# Side-chain replacements in a minibinder against mannitol-specific enzyme IIA

The starting design is a 64-residue minibinder that lays two helices against the mannitol-specific phosphotransferase enzyme IIA component from Sporomusaceae. All structures and binding outcomes here come from computation, not experiment.

Target sequence: MRFDRNLVFIKSDLRSRDEIVEFLGRQLVAAGAVQPDYITAMHKREQDTGTYITEGVAIPHGTEESRSLVNKTAIAIVKIPGGIEWIDGKKVYLAFGIAGNNDEHVALLGGLAGLLMDAGQKEQLMAAGSEEELFTYLEENIT

Starting design: QKKKLKEMAKLAFKFAFTLFGEDNEEEMELFLDEFIKKNNMSPEDAKEMKRVFRELYEEEKKKR

Modelled complex:
């Protein structure tokens, strides 16, 4: 199992980039993936150059110095149906909070990048109507 | 075909550079190798992908 069913969320009550980053960090802490100070590192990393990577998508994560705060690899995923302004008027609808320690996690992230670059698969992620649908699509389409 | 491959390389690079930065070249290379492998690229497409990725990496270093 490469994704955790308990780390996939659809949230319509998050109101800002900072709330999304905080939410994702708190989920990573609750899963035992990161120590609490990783949350602070995620905010610091976002303030540096940001983690917006493509239309509708951001990949919040900690600073390089915070790698020692990661206990195990994990990806916390939140879909925001109405979108949230992230940078320069650009919205994010799907954010991946990332904690990684090893080469297997790097491989998973390469697969995720491949999925996000396929317009049809990205559209399917954006159209998912439930957390279970979102989880299942990710699990079945990253091989 | 070449246009799609170039757009794939740009996204892969943006993703990798956002995660790893210029100080983690080995992780960026591993990411790209796994991206290529999971997308079942032909040897020719893989070679072009790596070429474009390297160009983008060198361009980003010059902005420093």

On binder helix 1, Phe15 and Leu19 cover a nonpolar target patch that includes Ile53, Ile59 and Ile98, while the backbone of Thr18 hydrogen-bonds to target Arg45 and His61. On binder helix 2, Leu30, Phe31, Glu34, Phe35 and Lys38 follow the target helix from Asp103 to Gly114.

Below, residues numbered up to 39 are the binder's, and those from 45 upward are the target's. Each design is compared with the parent sequence, the best so far, and its replacements are carried forward only where stated.

## M8E + K38L

Met8 rests on target Met117, and Lys38 on Gly111 and Thr143. With M8E + K38L, the predicted association seems to hold, and the starting design remains the parent sequence. Glu8 still reaches Met117, while Leu38 keeps only Gly111. Neither original side chain appears essential in this setting.

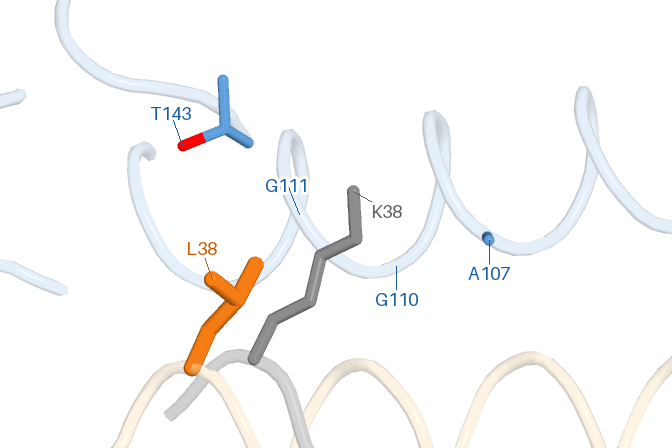
K38L beside target Gly111 and Thr143, with the old side chain gray, the new one orange and target residues blue. Only one of the repeated predictions is pictured each time, with dashes for its possible hydrogen bonds; the discussion ignores those that don't recur across predictions.

## F15N + F31M

Phe15 contacts target Ile53, Ile59, Leu112 and Ala113, while Phe31 covers Leu109, Gly110 and Ala113. The computed interface for F15N + F31M is likely far worse than that of the parent sequence. No reliable bound arrangement emerges. Removing both rings probably hollows out the nonpolar core, though their separate effects are unknown.

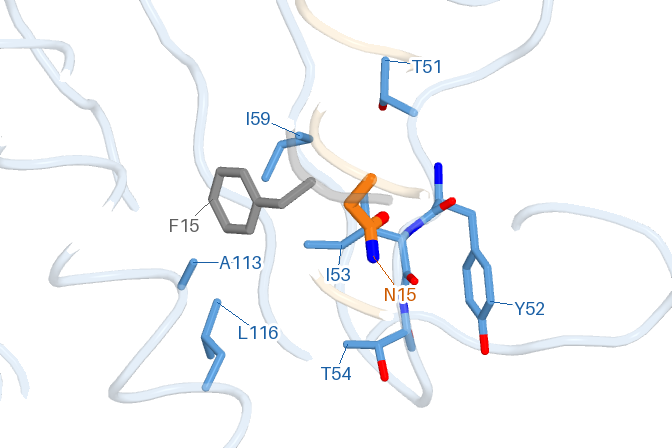
F15N laid onto the parent sequence's pose, near target Ile53, Ile59 and Ala113.

## M8F + F15V + L30R + F35N

Met8 touches target Met117, Phe15 the isoleucine patch, Leu30 Asp103 and Val106, and Phe35 Ala113 and Gly114. The verdict on these replacements is reduced predicted binding. Phe8 spreads onto Ala113 and Gly114, and Arg30 forms a salt bridge with Asp103, but Val15 only grazes the patch and Asn35 shifts to Gly110. The lost aromatic packing plausibly outweighs the gains.

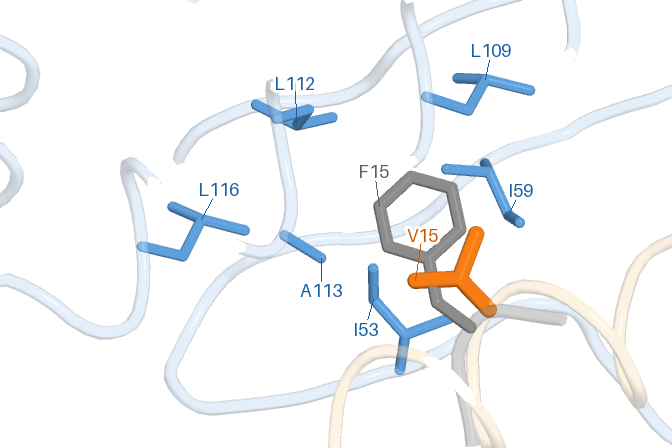
F15V among target Ile53, Ile59, Leu109 and Ala113.

## N39L

Asn39, on helix 2, makes only glancing contact with target Gly114. Judged against the parent sequence, the N39L variant's modelled hold is firmer, and it becomes the new parent sequence. Leu39 settles against Gly114 and Met117, and neighboring Lys38 gains contact with Leu115 and a hydrogen bond to Gln121, although Asn24 loses its bond to Glu64. Leucine probably suits this nonpolar stretch of target helix better than a polar amide does.

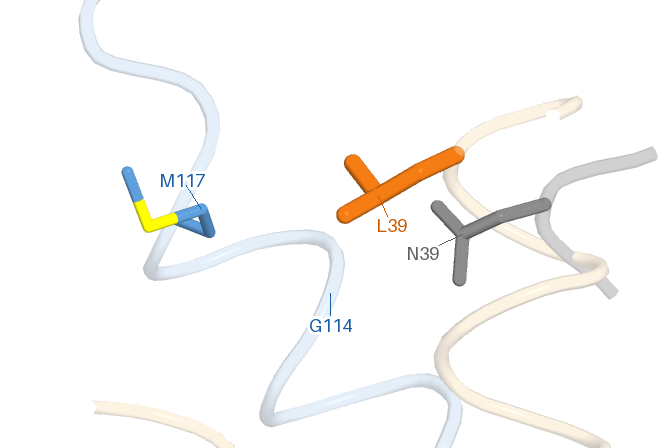
N39L beside target Gly114 and Met117.

## L11V + F15I + F20S + K38W

Leu11 contacts target Thr54 and Met117, Phe15 the isoleucine patch, and Phe20 Val106. Lys38 hydrogen-bonds to Gln121 and the Asn141 backbone. For these four replacements, the computed call is greatly weakened binding. The binder has no dependable placement, so new contacts cannot be assigned. Shrinking three nonpolar side chains while adding a bulky indole may spoil the fit of both helices.

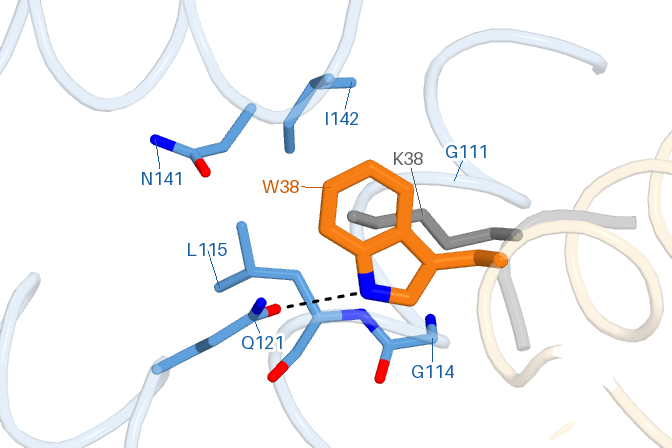
K38W near target Leu115, Gln121 and Asn141.

## L11I + K38Q

Leu11 sits on target Thr54 and Met117, while Lys38 lies along Gly111, Gly114 and Leu115 and bonds to Gln121 and Asn141. With L11I + K38Q, the predicted association seems to improve greatly, and both replacements are carried forward.

Ile11 keeps the same partners. Gln38 retains the lysine's contacts and adds hydrogen bonds to Thr143, including its backbone. Elsewhere, Lys14 gains a bond to the Tyr52 backbone and Phe15 reaches Leu116, while Glu27 loses its salt bridge with Arg67. An amide both donates and accepts hydrogen bonds, which may suit the target's chain end, but Ile11 could share the credit.

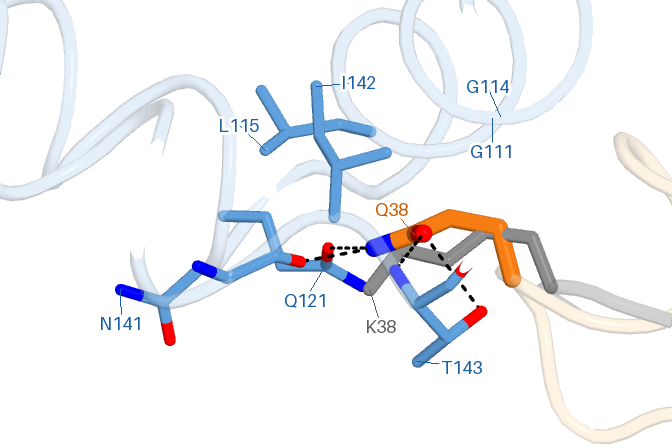
K38Q near target Gln121, Asn141 and Thr143.

## I11M + K14V + L30W + Q38Y

Ile11 touches target Thr54 and Met117, and Leu30 touches Asp103, Val106 and Ala107. Lys14 bonds to the Tyr52 and Ile53 backbone, and Gln38 to Gln121, Asn141 and Thr143. The modelled interface for this design is likely far worse than that of the parent sequence. Met11 keeps its partners, but Trp30 loses Ala107, Val14 the backbone bonds and Tyr38 the bonds to Thr143. Losing polar anchors on both helices is a plausible cause.

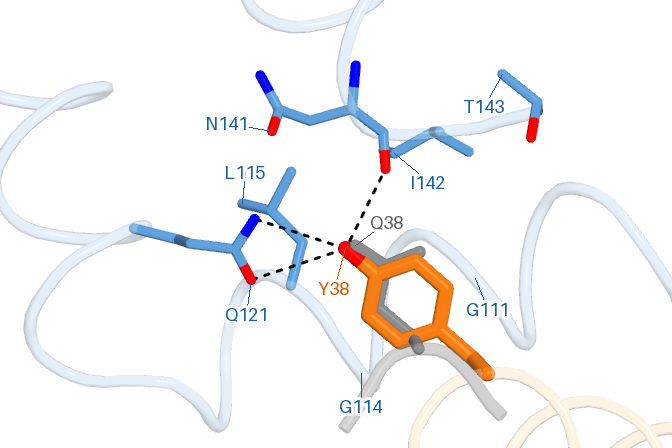
Q38Y beside target Leu115, Gln121 and Thr143.

## I11F + E27W + E34M + Q38I

Ile11 meets target Thr54 and Met117, Glu27 meets Val106, Glu34 lies on Ala107 and Gly110, and Gln38 bonds to Gln121 and the chain end. The computed verdict is reduced binding. Phe11, Trp27 and Met34 all find additional partners, with Trp27 hydrogen-bonding to Asp103. Ile38, however, makes no hydrogen bonds, and binder Asp23 approaches the like-charged Glu64. Broader packing apparently cannot offset these polar costs.

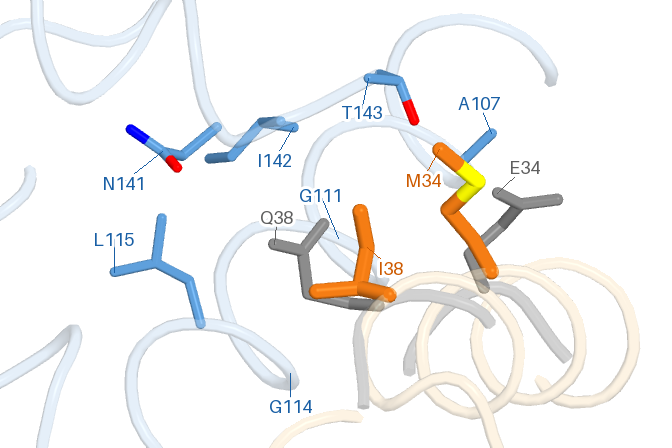
Q38I and E34M near target Ala107, Leu115, Ile142 and Thr143.

## M8L + I11L + L30A + Q38K

Met8 now has no stable target contact, Ile11 touches Thr54 and Met117, Leu30 covers Asp103, Val106 and Ala107, and Gln38's partners include Thr143. Against the parent sequence, this variant's predicted hold is much looser. Leu8 reaches Met117, but Leu11 loses Thr54, Ala30 only brushes Val106, and Lys38 loses Thr143. Undoing L11I + K38Q probably explains much of the drop, and the shorter side chain at position 30 may add to it.

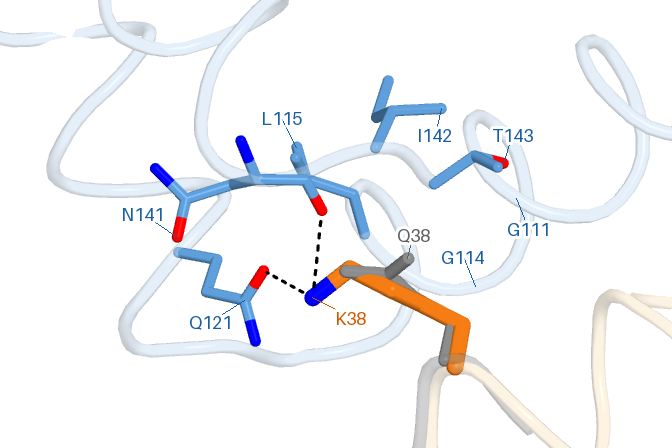
Q38K near target Gln121, Asn141 and Thr143.

## I11L + L30I + Q38K + L39S

Ile11, Leu30 and Gln38 start with those same contacts, and Leu39 rests on target Gly114 and Asp118. The call for this combination is sharply weakened predicted binding. Ile30 preserves the leucine's contacts, but Leu11 loses Thr54, Lys38 hydrogen-bonds only to Gln121, and Ser39 scarcely reaches Gly114. The design removes every replacement adopted so far, which likely accounts for the result.

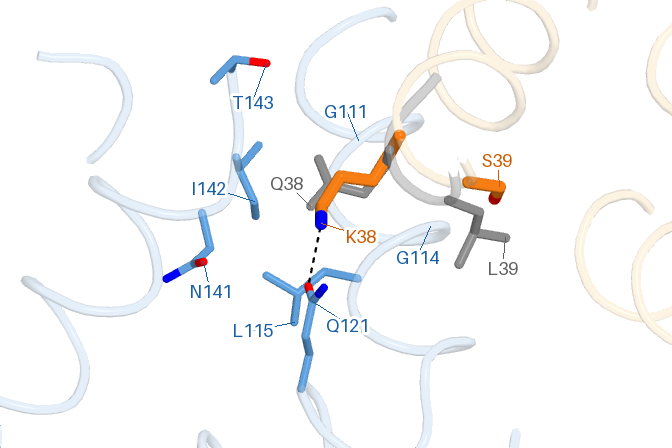
Q38K and L39S beside target Gly114, Gln121 and Thr143.

## M8L + N24H + E27V + E34A

Met8 and the loop residue Asn24 lack stable target contacts, while Glu27 touches Val106 and Glu34 touches Ala107 and Gly110. With these replacements, the modelled association seems to improve, and all four enter the parent sequence.

Leu8 contacts Met117, His24 stays free, and Val27 and Ala34 keep the glutamates' partners. Leu19 regains His61, and in the binder loop Glu22 meets Glu64 while Asp23 forms a salt bridge with Arg67. Small nonpolar side chains may match this part of the target helix better than carboxylates do, although no single replacement is isolated.

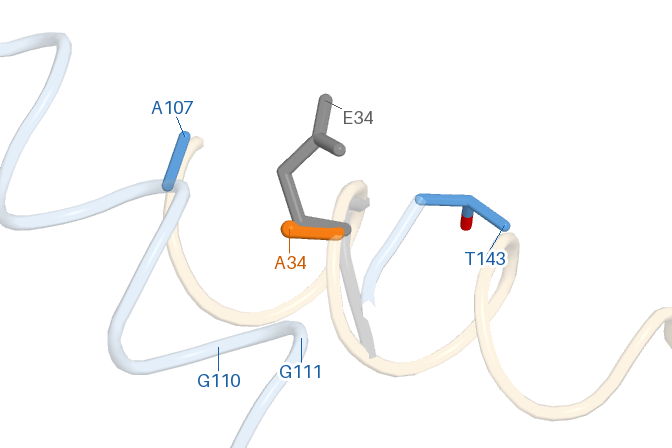
E34A against target Ala107, Gly110 and Gly111.

## L19K

Leu19, on helix 1, nestles against target Ile59, His61 and Ile98. The predicted interface for L19K is likely worse than that of the parent sequence. Lys19 keeps His61 and Ile98 but loses Ile59, and Phe15 loses Leu116. A charged amine is probably costly in this largely nonpolar site.

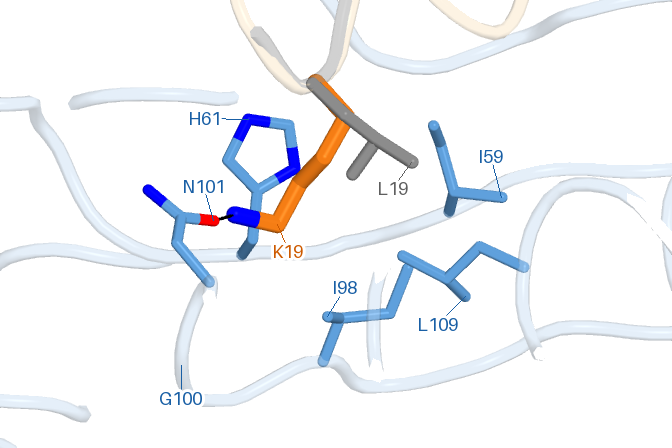
L19K among target Ile59, His61 and Ile98.

## T18S

Thr18 bonds through its backbone to target Arg45 and His61 and leans on Thr51, Ile53 and Ile59. The verdict on T18S is reduced binding in the prediction. Ser18 keeps the backbone bonds and adds a bond to Arg45, yet the packing disappears. Serine lacks only threonine's methyl group, so that group appears to be worth more than the added hydrogen bond.

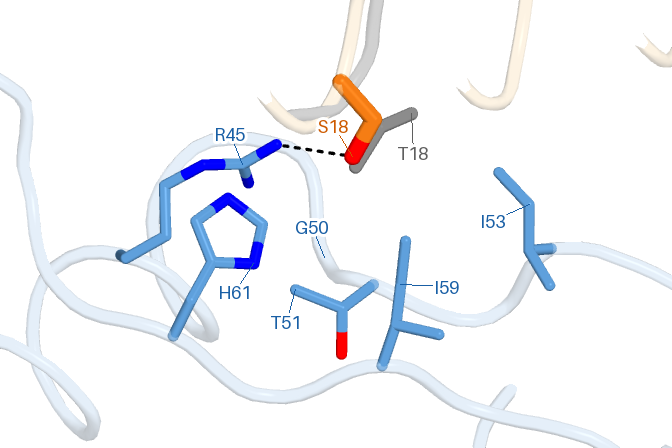
T18S near target Arg45, Thr51, Ile53 and His61.

## A34G

Ala34, on helix 2, fits against target Ala107 and Gly110. Compared with the parent sequence, the A34G variant's computed hold is looser. Gly34 hardly meets the target, and although Phe35 gains a backbone hydrogen bond with Gly110, Leu30 loses Ala107 and Asp23 its salt bridge. The methyl group likely fills a small gap, and glycine may also destabilize the binder helix.

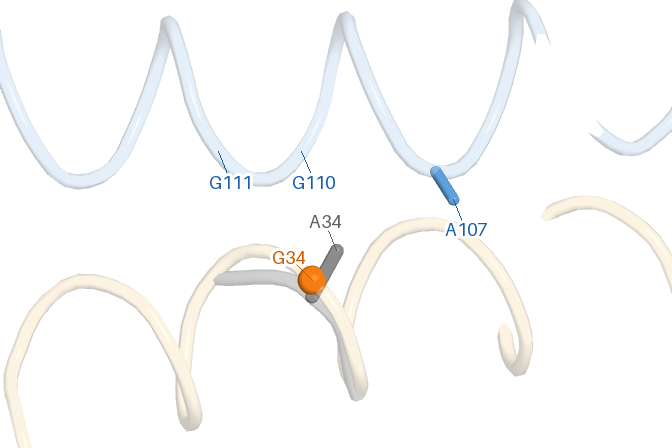
A34G against target Ala107, Gly110 and Gly111.

## K14M

Lys14 lies across target Ile53 and hydrogen-bonds to the backbone of Tyr52 and Ile53. For K14M, the modelled call is weakened binding. Met14 makes no lasting contact, while Ile11 loses Thr54 and Leu19 loses Ile98. Methionine has a similar shape but no amine, which suggests that lysine's hydrogen bonds help seat helix 1 on this target loop.

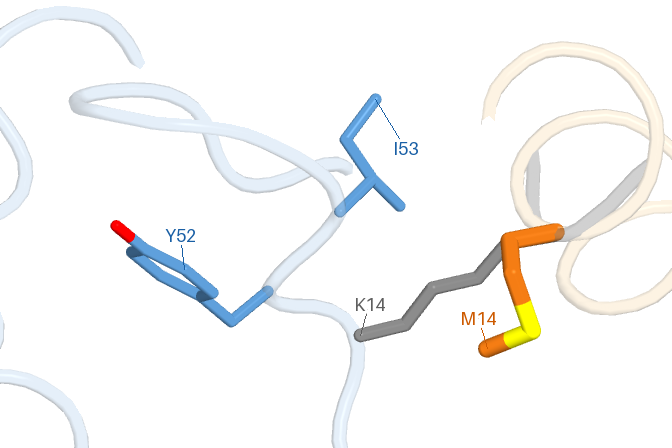
K14M beside target Tyr52 and Ile53.

## L8H + F15L + E22R + F31I

Leu8 touches target Met117 and Glu22 touches Glu64. Phe15 spans Ile53, Ile59, Ala113 and Leu116, and Phe31 covers Leu109, Gly110 and Ala113. With these replacements, the predicted association seems to deteriorate severely. His8 keeps Met117, but Arg22 has no steady partner, Leu15 retains only Ile59 and Ala113, and Ile31 sits on Val106 and Gly110. Aliphatic side chains apparently fail to fill the space of the two rings, although the other replacements may contribute.

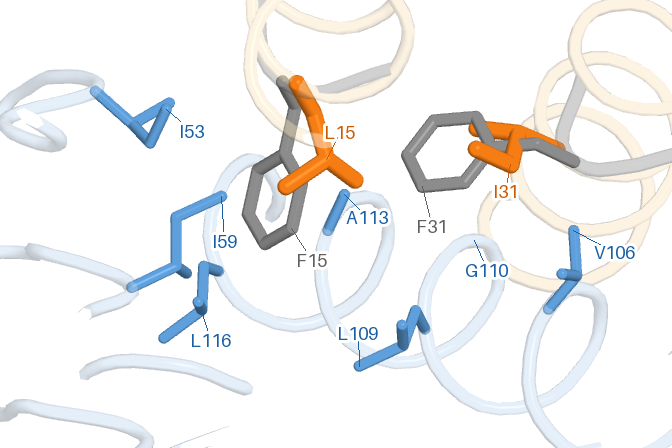
F15L and F31I near target Ile53, Ile59, Leu109 and Ala113.

## L8M + F31I + F35Y + L39N

Along the target helix, Leu8 meets Met117, Phe31 covers Leu109, Gly110 and Ala113, Phe35 covers Ala113, Gly114 and Met117, and Leu39 meets Gly114 and Asp118. The computed interface for this design is likely far poorer than that of the parent sequence. Met8 and Tyr35 keep their partners, Ile31 again loses Leu109 and Ala113, and Asn39 trades Asp118 for a bond to the Gly114 backbone. Reversing N39L and thinning the core probably both matter.

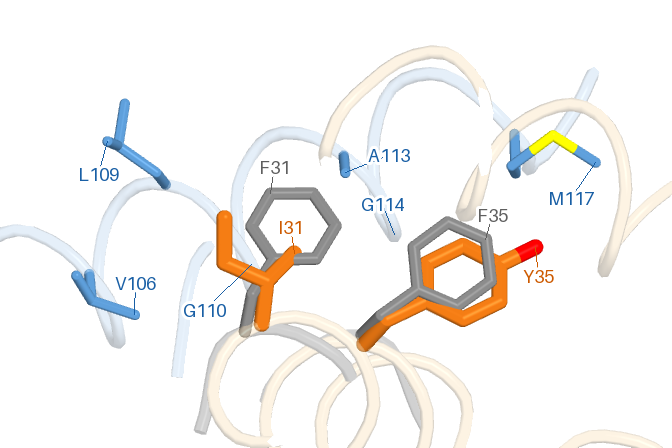
F35Y and F31I along target Leu109, Gly110, Ala113 and Met117.

## K14H + F15V

Lys14 bonds to the target backbone at Tyr52 and Ile53, beside Phe15 on the isoleucine patch. The predicted verdict on K14H + F15V is reduced binding. His14 has no stable partner, and Val15 keeps Ile53 and Ile59 but loses Ala113 and Leu116. Both side chains seem too short to reproduce the original contacts.

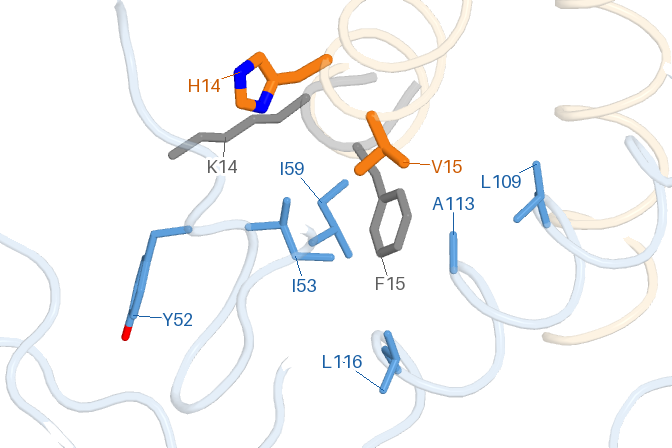
F15V and K14H near target Tyr52, Ile53, Ile59 and Leu116.

## I11E + K14D + T18Y + Q38M

Ile11 contacts target Thr54 and Met117, Lys14 and Thr18 hydrogen-bond around the isoleucine patch, and Gln38 bonds to Gln121, Asn141 and Thr143. Judged against the parent sequence, this variant's expected hold is much looser. Glu11 loses Thr54, Asp14 disengages, and Met38 keeps hydrogen bonding only through its backbone, to Gln121. Tyr18 gives up the threonine's packing and bonds to Gly62 and Arg67 instead. The acids and the bulky ring may unseat helix 1 while helix 2 loses its amide anchor.

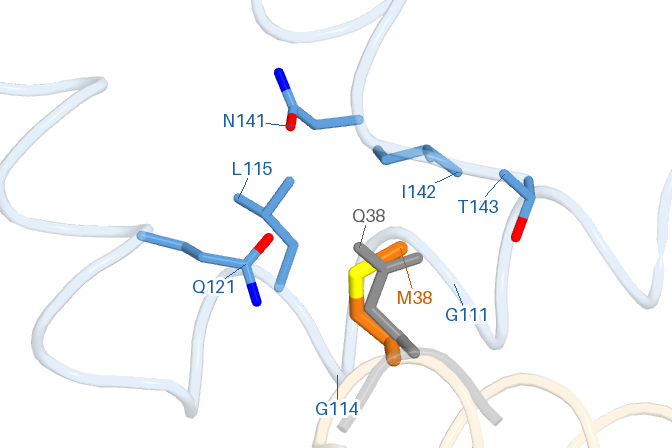
Q38M near target Gln121, Asn141, Ile142 and Thr143.

## M8L + L11I + N24H + E27V + E34A + K38Q + N39L

The best design overall carries these seven replacements. Its predicted binding is far better than that of the starting design, and its interface is modelled with confidence.

Final sequence: QKKKLKELAKIAFKFAFTLFGEDHEEVMELFLDAFIKQLNMSPEDAKEMKRVFRELYEEEKKKR

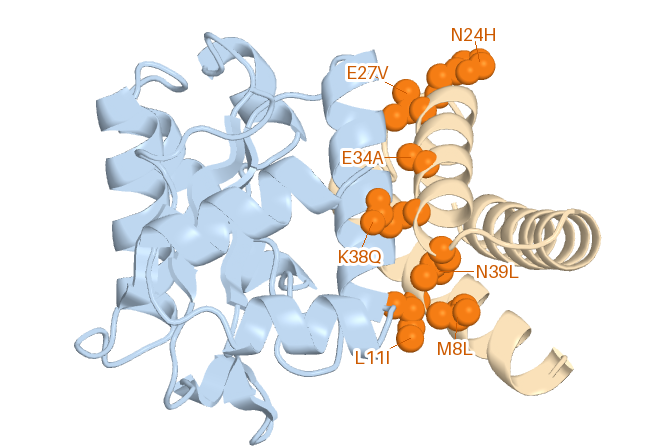
The whole final complex, with the target pale blue, the binder pale orange and side chains that differ from the start as orange spheres.

The predictions favor an aromatic core, with binder Phe15 bridging the target's isoleucine patch and helix, and Phe31 and Phe35 lying over target Gly110, Ala113 and Gly114. The evidence for these rings comes from combined replacements. Single replacements support leucine at binder positions 19 and 39, the methyl groups of Thr18 and Ala34, and Lys14 as a hydrogen-bond donor to the target backbone.

Ile11 and Gln38 are favored as a pair, with the glutamine bonding to target Gln121, Asn141 and Thr143. Leu8, His24 and Val27 have support only as part of a group. The predictions disfavor shrinking the core rings, placing lysine at position 19, trimming positions 18 and 34, and exchanging the hydrogen bonds at positions 14 and 38 for nonpolar bulk.